A phenylalanine on a loop of the target, the ribosomal silencing factor RsfS, lay against two helices of an 88-residue minibinder. Beside it, the site ran across the target's strands to a helical stretch rich in aromatic and aliphatic side chains.

Target sequence: MQERIDNIVKILDDKKADFIETFDMQNKDYFVKFVVIATTMGERHALSLLDDLKTNLKNKGEEFLNIESSEEWTAIDLGDILIHLMSENYRQKYNIEDFLKTLNKDNKF

Starting binder: PSEEELEKAFEKGLKSGDKLAKQIIKMVKVAGKLPGKIGIPLIRIALKRLKKKMKNDPDVQEFIETVKEYLDEREKKADELEKKEKNN

In silico complex, binder last:
């Protein structure tokens, strides 16, 4: 798992995605094991990242279960990993980081 | 949806016995404790998975649609409050 996450982060970082964060949900009774979030400069940047992710990860045996893309948000579902590429504005409004942190606290019980 | 309608939808999701339905209910409750639109995109992805997984269960489909309506209303309310604060 960590090798797969490190590879995803490297692809995103090499292509200048910002504020790349990863969330380990493996022990939290959640529908995926990891969430990766990164900030993009715009739709073209997000689509370029998506294209790089497709090329690299398919060569390594990853299966893309679902891809959704809009001007400010691209969501990539690999089954056990979710990747979110978001504009800064969209990332602040939906604040997935705080949601996951809060969900992890409630899961402690 | 009303609070009562959402609770009835949660009961339909729980009756399925499906783990993802239970996880969605938890995510909705957590998102309800947080301001604005926090967490909604993750809940929508989970709903989409459940819709495909249980497409032949009409009670689960009704649970999914009611939760989608709740999320839509929450986003609309958050957008209206943001616009009002900027204009005032």

Every structure and change in binding described here was predicted by a computational model, and none was observed in an experiment.

At the start, binder helix 2 rested on that phenylalanine, F31, and on the target's Y30, F99 and L103. The loop that followed met the target's Y94, helix 3 crossed the strands, and helix 4 added polar contacts. Each variant was made from the best design so far, called the working design, and compared with it.

## Variant 1: E82D

E82D, in binder helix 4, was predicted to be harmless, with no real gain. Glutamate had formed a salt bridge with the target's K93, and aspartate kept it despite being one methylene shorter. The pairing apparently tolerated either length. The starting binder remained the working design.

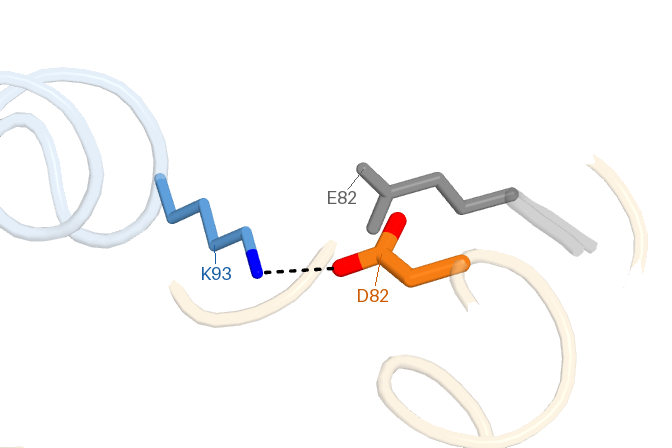
E82D beside the target's K93, with the old side chain in gray, the new one in orange and the target residue in blue. The close-ups each come from a single predicted structure, whose polar contacts are dashed; a bond that most other predictions lack is treated as absent in the text.

## Variant 2: I45Q+R49E

I45Q+R49E, both in helix 3, was predicted to weaken binding and was set aside. I45 had lain against the target's F31 and L82. R49 had hydrogen-bonded to the target's backbone at F31 and G79 and paired with its D77.

The variant could not be placed reliably, so its contacts were unknown. A polar amide on a hydrophobic patch and an acid facing another acid were both plausible costs.

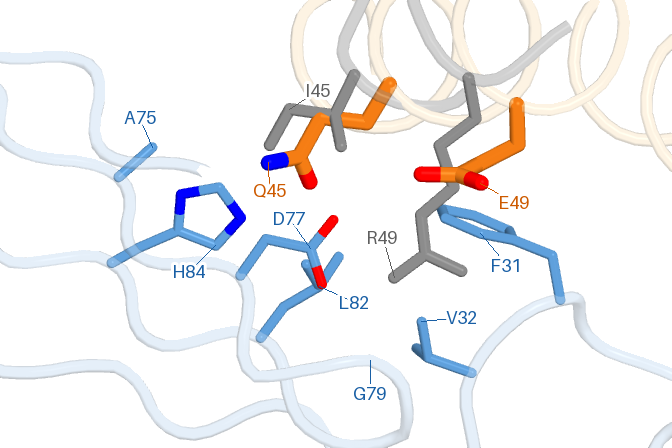
I45Q+R49E near the target's F31, D77, G79 and L82.

## Variant 3: E75L

With E75L in helix 4, the design was about as likely to bind as before, by the model. Glutamate's hydrogen bond to the target's Y94 gave way to nonpolar contact between leucine and the same residue. Tyrosine offers both a hydroxyl and a ring, so one interaction may have compensated for the other. The mutation was not kept.

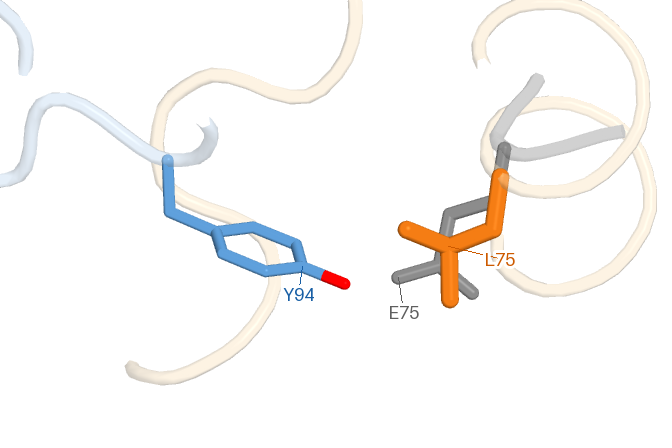
E75L next to the target's Y94.

## Variant 4: A31M+R44W

A31M+R44W was predicted to strengthen binding and became the working design. In helix 2, methionine only grazed the target's F99, as alanine had. In helix 3, R44 had lacked a steady partner, whereas tryptophan settled against W73 on a target strand. The binder's P41 also gained contact with the target's M86 and I96, and its I45 with the target's A75.

Broader hydrophobic coverage was a reasonable explanation, although neither mutation was tested alone.

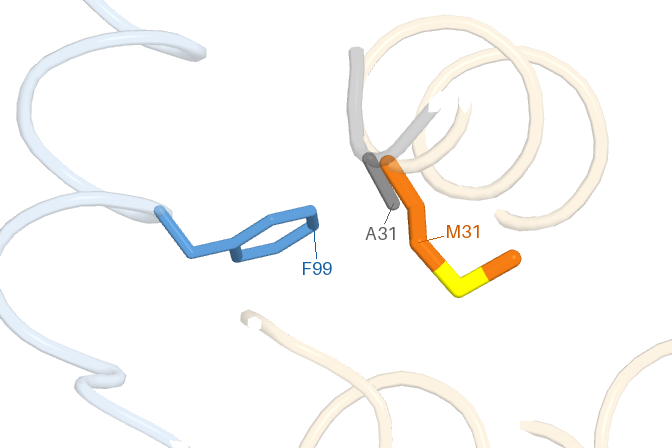
A31M beside the target's F99.

## Variant 5: A46S+E75D

Predicted binding hardly changed with A46S+E75D, and the working design stood. In helix 3, serine sat against the target's F31 as alanine had, probably because both are small. In helix 4, aspartate preserved the hydrogen bond to the target's Y94. The binder's K26 lost contact with the target's L103 at no evident net cost.

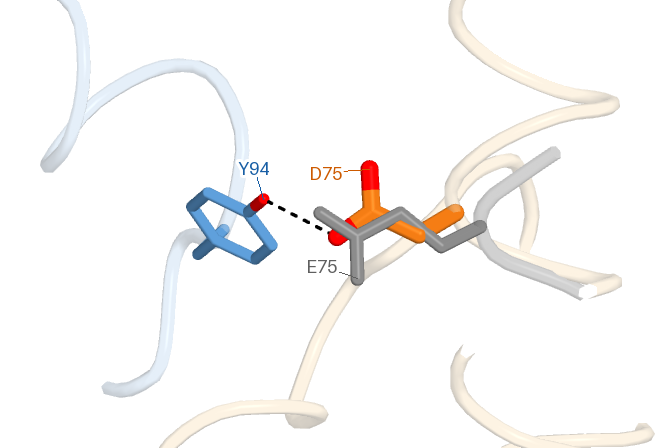
E75D next to the target's Y94.

## Variant 6: R49K

R49K, in helix 3, was predicted to be harmless but was not adopted. Lysine gave up arginine's hydrogen bonds to the target's backbone at F31 and G79, yet still leaned on F31 and formed the salt bridge with D77. This suggested that a positive charge on a long aliphatic stem mattered more than those backbone bonds.

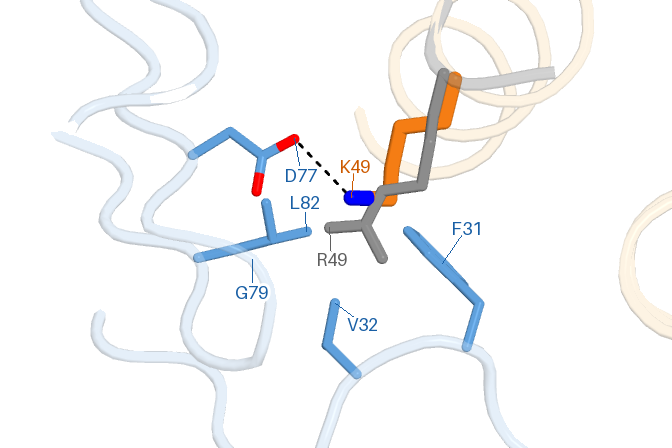
R49K among the target's F31, D77 and G79.

## Variant 7: K29L+I38S

K29L+I38S made the design more likely to bind, by the model, and both mutations were carried forward. Position 29, in helix 2, had no lasting contact with the target before or after. In the binder's loop, I38 had rested on the target's N95 and F99, while serine hydrogen-bonded to N95. Contacts from the binder's L34 and E82 to the target's T102 and K93, respectively, were lost.

A small hydroxyl may have suited the neighbouring amide, or leucine may have steadied its helix. The paired change left this open.

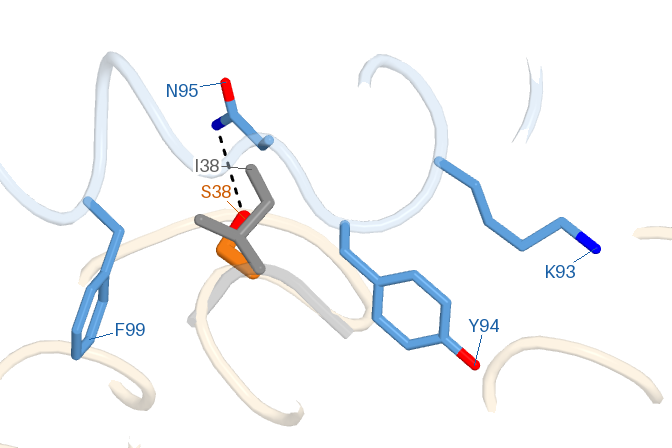
I38S near the target's Y94, N95 and F99.

## Variant 8: V30Y+R49W

V30Y+R49W was predicted to be very harmful and was dropped. In helix 2, V30 had nestled among the target's F99, T102 and L103, but tyrosine merely brushed F99. The binder's K26 and M27 also lost the target's L103. In helix 3, tryptophan still touched the target's F31 but made neither the backbone hydrogen bonds nor the salt bridge with D77.

Excess bulk at position 30 and lost charge at position 49 could each have contributed.

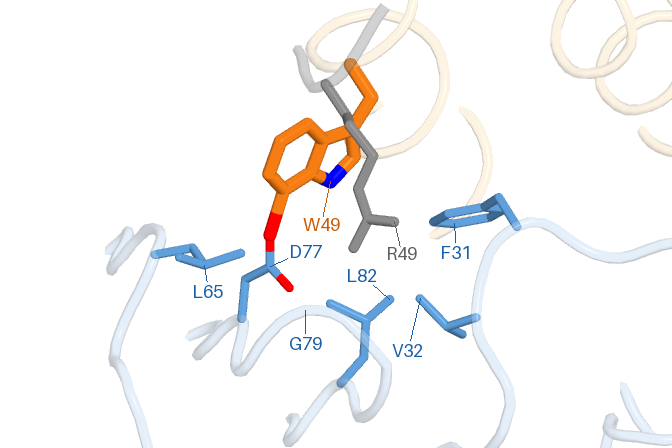
R49W near the target's F31, D77 and G79.

## Variant 9: K26R+M31L

The model made K26R+M31L, both in helix 2, less likely to bind, so it was not kept. K26 had lain along the target's L103, N107 and F109. Arginine retained only L103, adding a hydrogen bond to its backbone. Leucine at position 31 skimmed the target's F99 much as methionine had.

Farther away, the binder's S38 lost its hydrogen bond to the target's N95, and its I45 lost the target's A75. These scattered losses may have outweighed the new bond.

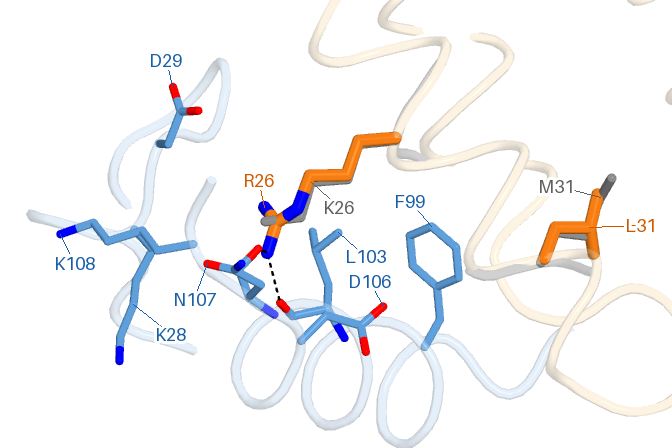
K26R+M31L with the target's F99, L103 and N107.

## Variant 10: I43L

I43L, in helix 3, was predicted to weaken binding, and isoleucine stayed. It had pressed against the target's F99, whereas leucine found no steady partner. The binder's M27, K37 and S38 also lost contacts with the target's L103, K93 and N95, respectively.

These side chains have the same size but branch at different carbons, so the result pointed to shape as a requirement beyond hydrophobicity.

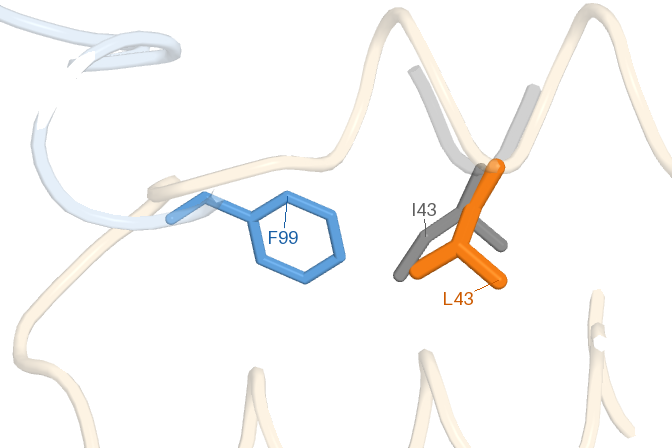
I43L beside the target's F99.

## Variant 11: Q23M+R49Y

Q23M+R49Y was predicted to be harmful and went no further. In helix 2, methionine touched the target's D29 and Y30 but lacked glutamine's hydrogen bond to D29 and its contact with F31. In helix 3, tyrosine hydrogen-bonded to the target's D77 in place of the salt bridge and let go of F31 and G79.

The binder's M27 lost the target's F31 as well. A looser hold on that loop was a likely cause, though it could not be assigned to either mutation.

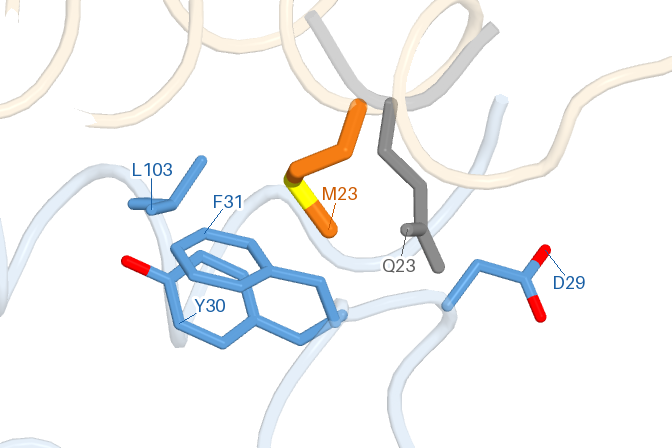
Q23M near the target's D29, Y30 and F31.

## Variant 12: I25N+M31F

With I25N+M31F, both in helix 2, the design was far less likely to bind, by the model, and the pair was discarded. Position 25 had no steady target contact in either form. Phenylalanine reached the target's W73 and F99, where methionine had only grazed F99. The binder shifted, however, and its M27 and V30 came away from the target's L103.

The ring may have displaced the helix, or asparagine, a poor helix former, may have disturbed the binder's fold.

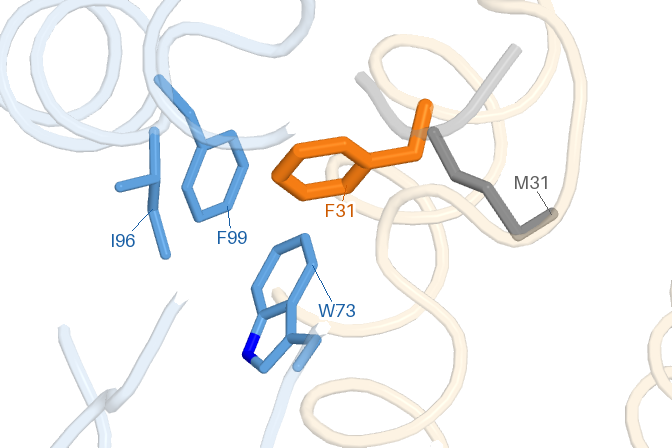
M31F with the target's W73, I96 and F99, the old binder overlaid on the new pose.

## Variant 13: K22D+S38F

K22D+S38F was predicted to weaken binding greatly, leaving the working design unchanged. In helix 2, aspartate lost lysine's contact with the target's F109. In the loop, phenylalanine exchanged serine's hydrogen bond to the target's N95 for a place among its W73, Y90, Y94 and F99.

The binder moved, separating its M27 from the target's F99 and its K33 from the target's D106. The new aromatic contacts may have come at the expense of the wider fit, though K22D could also have been responsible.

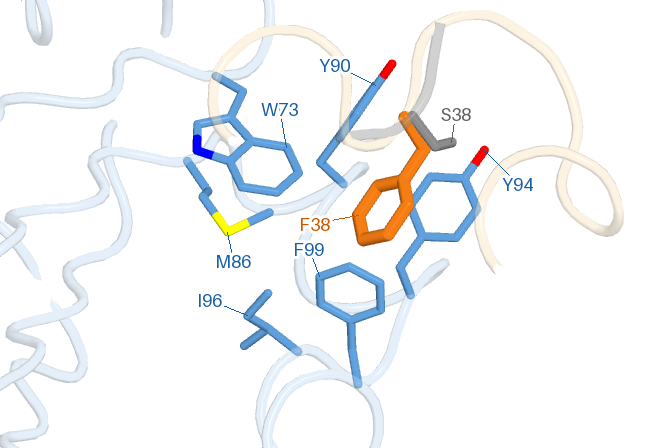
S38F among the target's W73, Y90, Y94 and F99, the old binder overlaid on the new pose.

## Variant 14: A46W+E75Y

The model predicted A46W+E75Y to be harmful, and it was not retained. In helix 3, alanine had sat against the target's F31, while tryptophan reached to V32 and L82 instead. The binder's Q23 and M27 both lost the target's F31 too. In helix 4, tyrosine preserved the hydrogen bond and packing with the target's Y94.

Since serine had been tolerated at position 46, crowding there seemed plausible, although this pair did not isolate it.

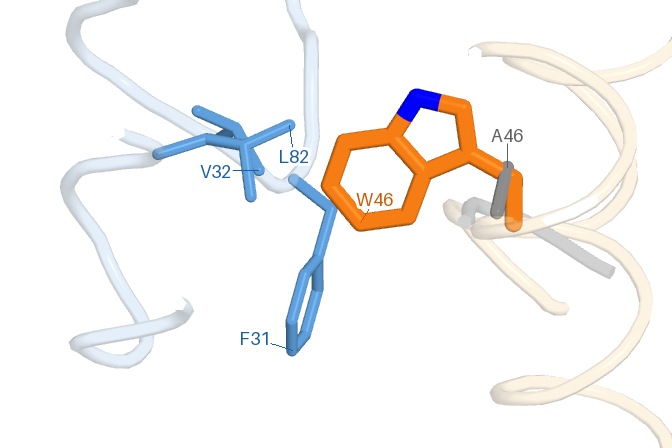
A46W near the target's F31, V32 and L82.

## Variant 15: L42Q

L42Q, in helix 3, was predicted to strengthen binding greatly and joined the working design. Leucine had made nonpolar contacts with the target's H84, I96, F99 and L100. Glutamine stayed against I96 and F99 while hydrogen-bonding to the target's Y30 and H84.

This largely hydrophobic pocket also held a hydroxyl and an imidazole, and the gain probably came from giving them a polar partner. It arose even though the binder's K26 and M27 lost the target's L103, and its S38 lost the bond to the target's N95.

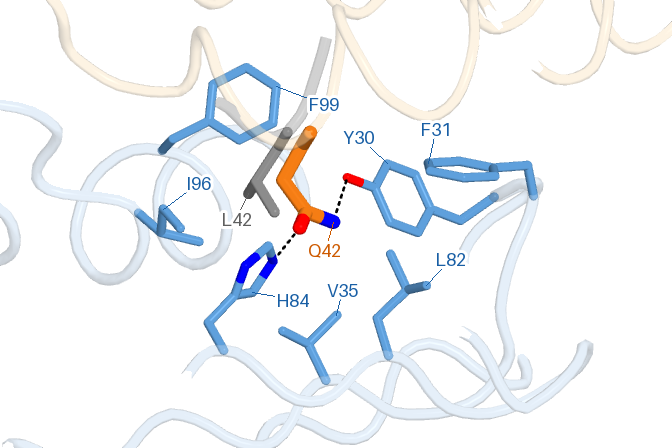
L42Q among the target's Y30, H84, I96 and F99.

## Variant 16: R49K

R49K, now made in the design carrying Q42, left predicted binding about the same. Lysine again kept the contact with the target's F31 and the salt bridge with D77 while forgoing the backbone hydrogen bonds. The repeat supported the idea that either long basic side chain could serve here. Arginine stayed.

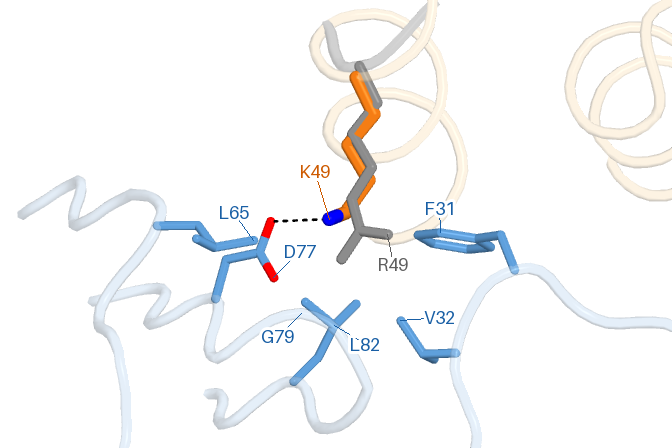
R49K beside the target's F31, D77 and G79.

## Variant 17: S38F+Q42D

S38F+Q42D was predicted to be harmless overall and was not carried forward. In the loop, serine had been only lightly touching the target, and phenylalanine now lay against its N95 and D98. In helix 3, aspartate kept the hydrogen bonds to the target's Y30 and H84, while its packing moved from I96 and F99 to Y30 and F31.

This fitted a preference for a hydrogen-bonding group at position 42, although opposing effects could have cancelled. F38 had different partners than in variant 13, so its effect may have depended on context.

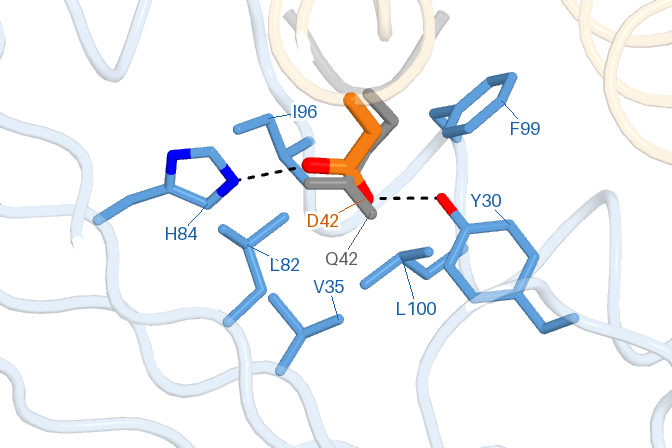
Q42D among the target's Y30, H84, I96 and F99.

## Variant 18: K19Y+I45G

K19Y+I45G was less likely to bind, by the model, and was set aside. In helix 2, lysine had scarcely reached the target's D29. Tyrosine hydrogen-bonded to it and to the backbone of the target's Y30, and lay against Y30 and F31. In helix 3, glycine lost isoleucine's packing on the target's F31 and L82, leaving only a faint touch on F31.

Removing a hydrophobic side chain, and perhaps loosening the helix, may have cost more than tyrosine supplied.

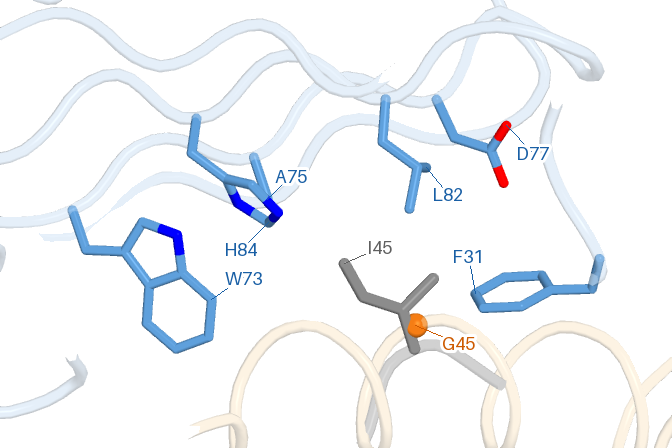
I45G near the target's F31, A75 and L82.

## The final design and what the target favored

The best design came from variant 15. It carried K29L+A31M+I38S+L42Q+R44W and was far more likely to bind than the start, by the model, with a confidently predicted interface.

Final binder: PSEEELEKAFEKGLKSGDKLAKQIIKMVLVMGKLPGKSGIPQIWIALKRLKKKMKNDPDVQEFIETVKEYLDEREKKADELEKKEKNN

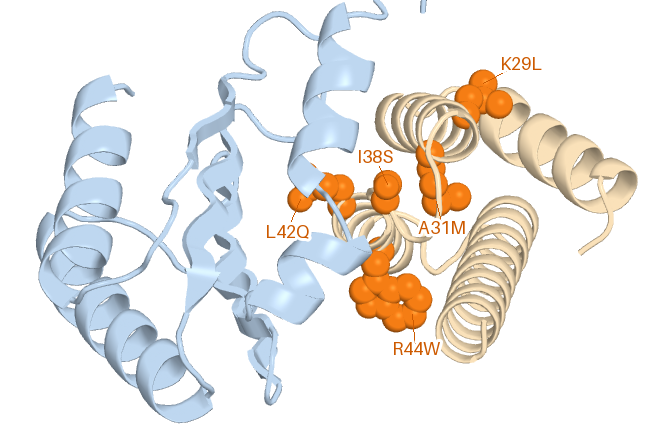
The final complex, with the target in pale blue, the binder in pale orange and the side chains that differ from the start as orange spheres.

Not every early contact lasted. In the final complex, the binder's W44 and S38 had no steady partners, and neither did its L29 or M31, so the final contacts did not explain their value.

The clearest predicted preference was at binder position 42, for a polar side chain able to hydrogen-bond to the target's Y30 and H84. Glutamine gave a large gain alone, and aspartate was tolerated alongside S38F.

Around that polar centre, the predictions favored closely fitted nonpolar surfaces. The target's F31 was enclosed by the binder's L20, M27, I45 and a small residue at 46, while its Q23 hydrogen-bonded to the target's D29. The target's F99 was covered by the binder's M27, V30 and L34, and isoleucine was preferred to leucine at 43. The binder's G39 backbone, I40 and P41 held the target's Y94.

The predictions also favored arginine or lysine at binder position 49, opposite the target's D77. The binder's K33 and K48 paired with the target's D106 and E68, though neither was varied. Binder position 75 was permissive, and 82 accepted either acid.

The changes to avoid, judged mostly from paired mutations, were large rings at binder positions 30, 31 and 46, glutamine or glycine at 45, and loss of the positive charge at 49. New contacts were generally not predicted to help when they shifted the binder or loosened its hold on the target's F31 and F99.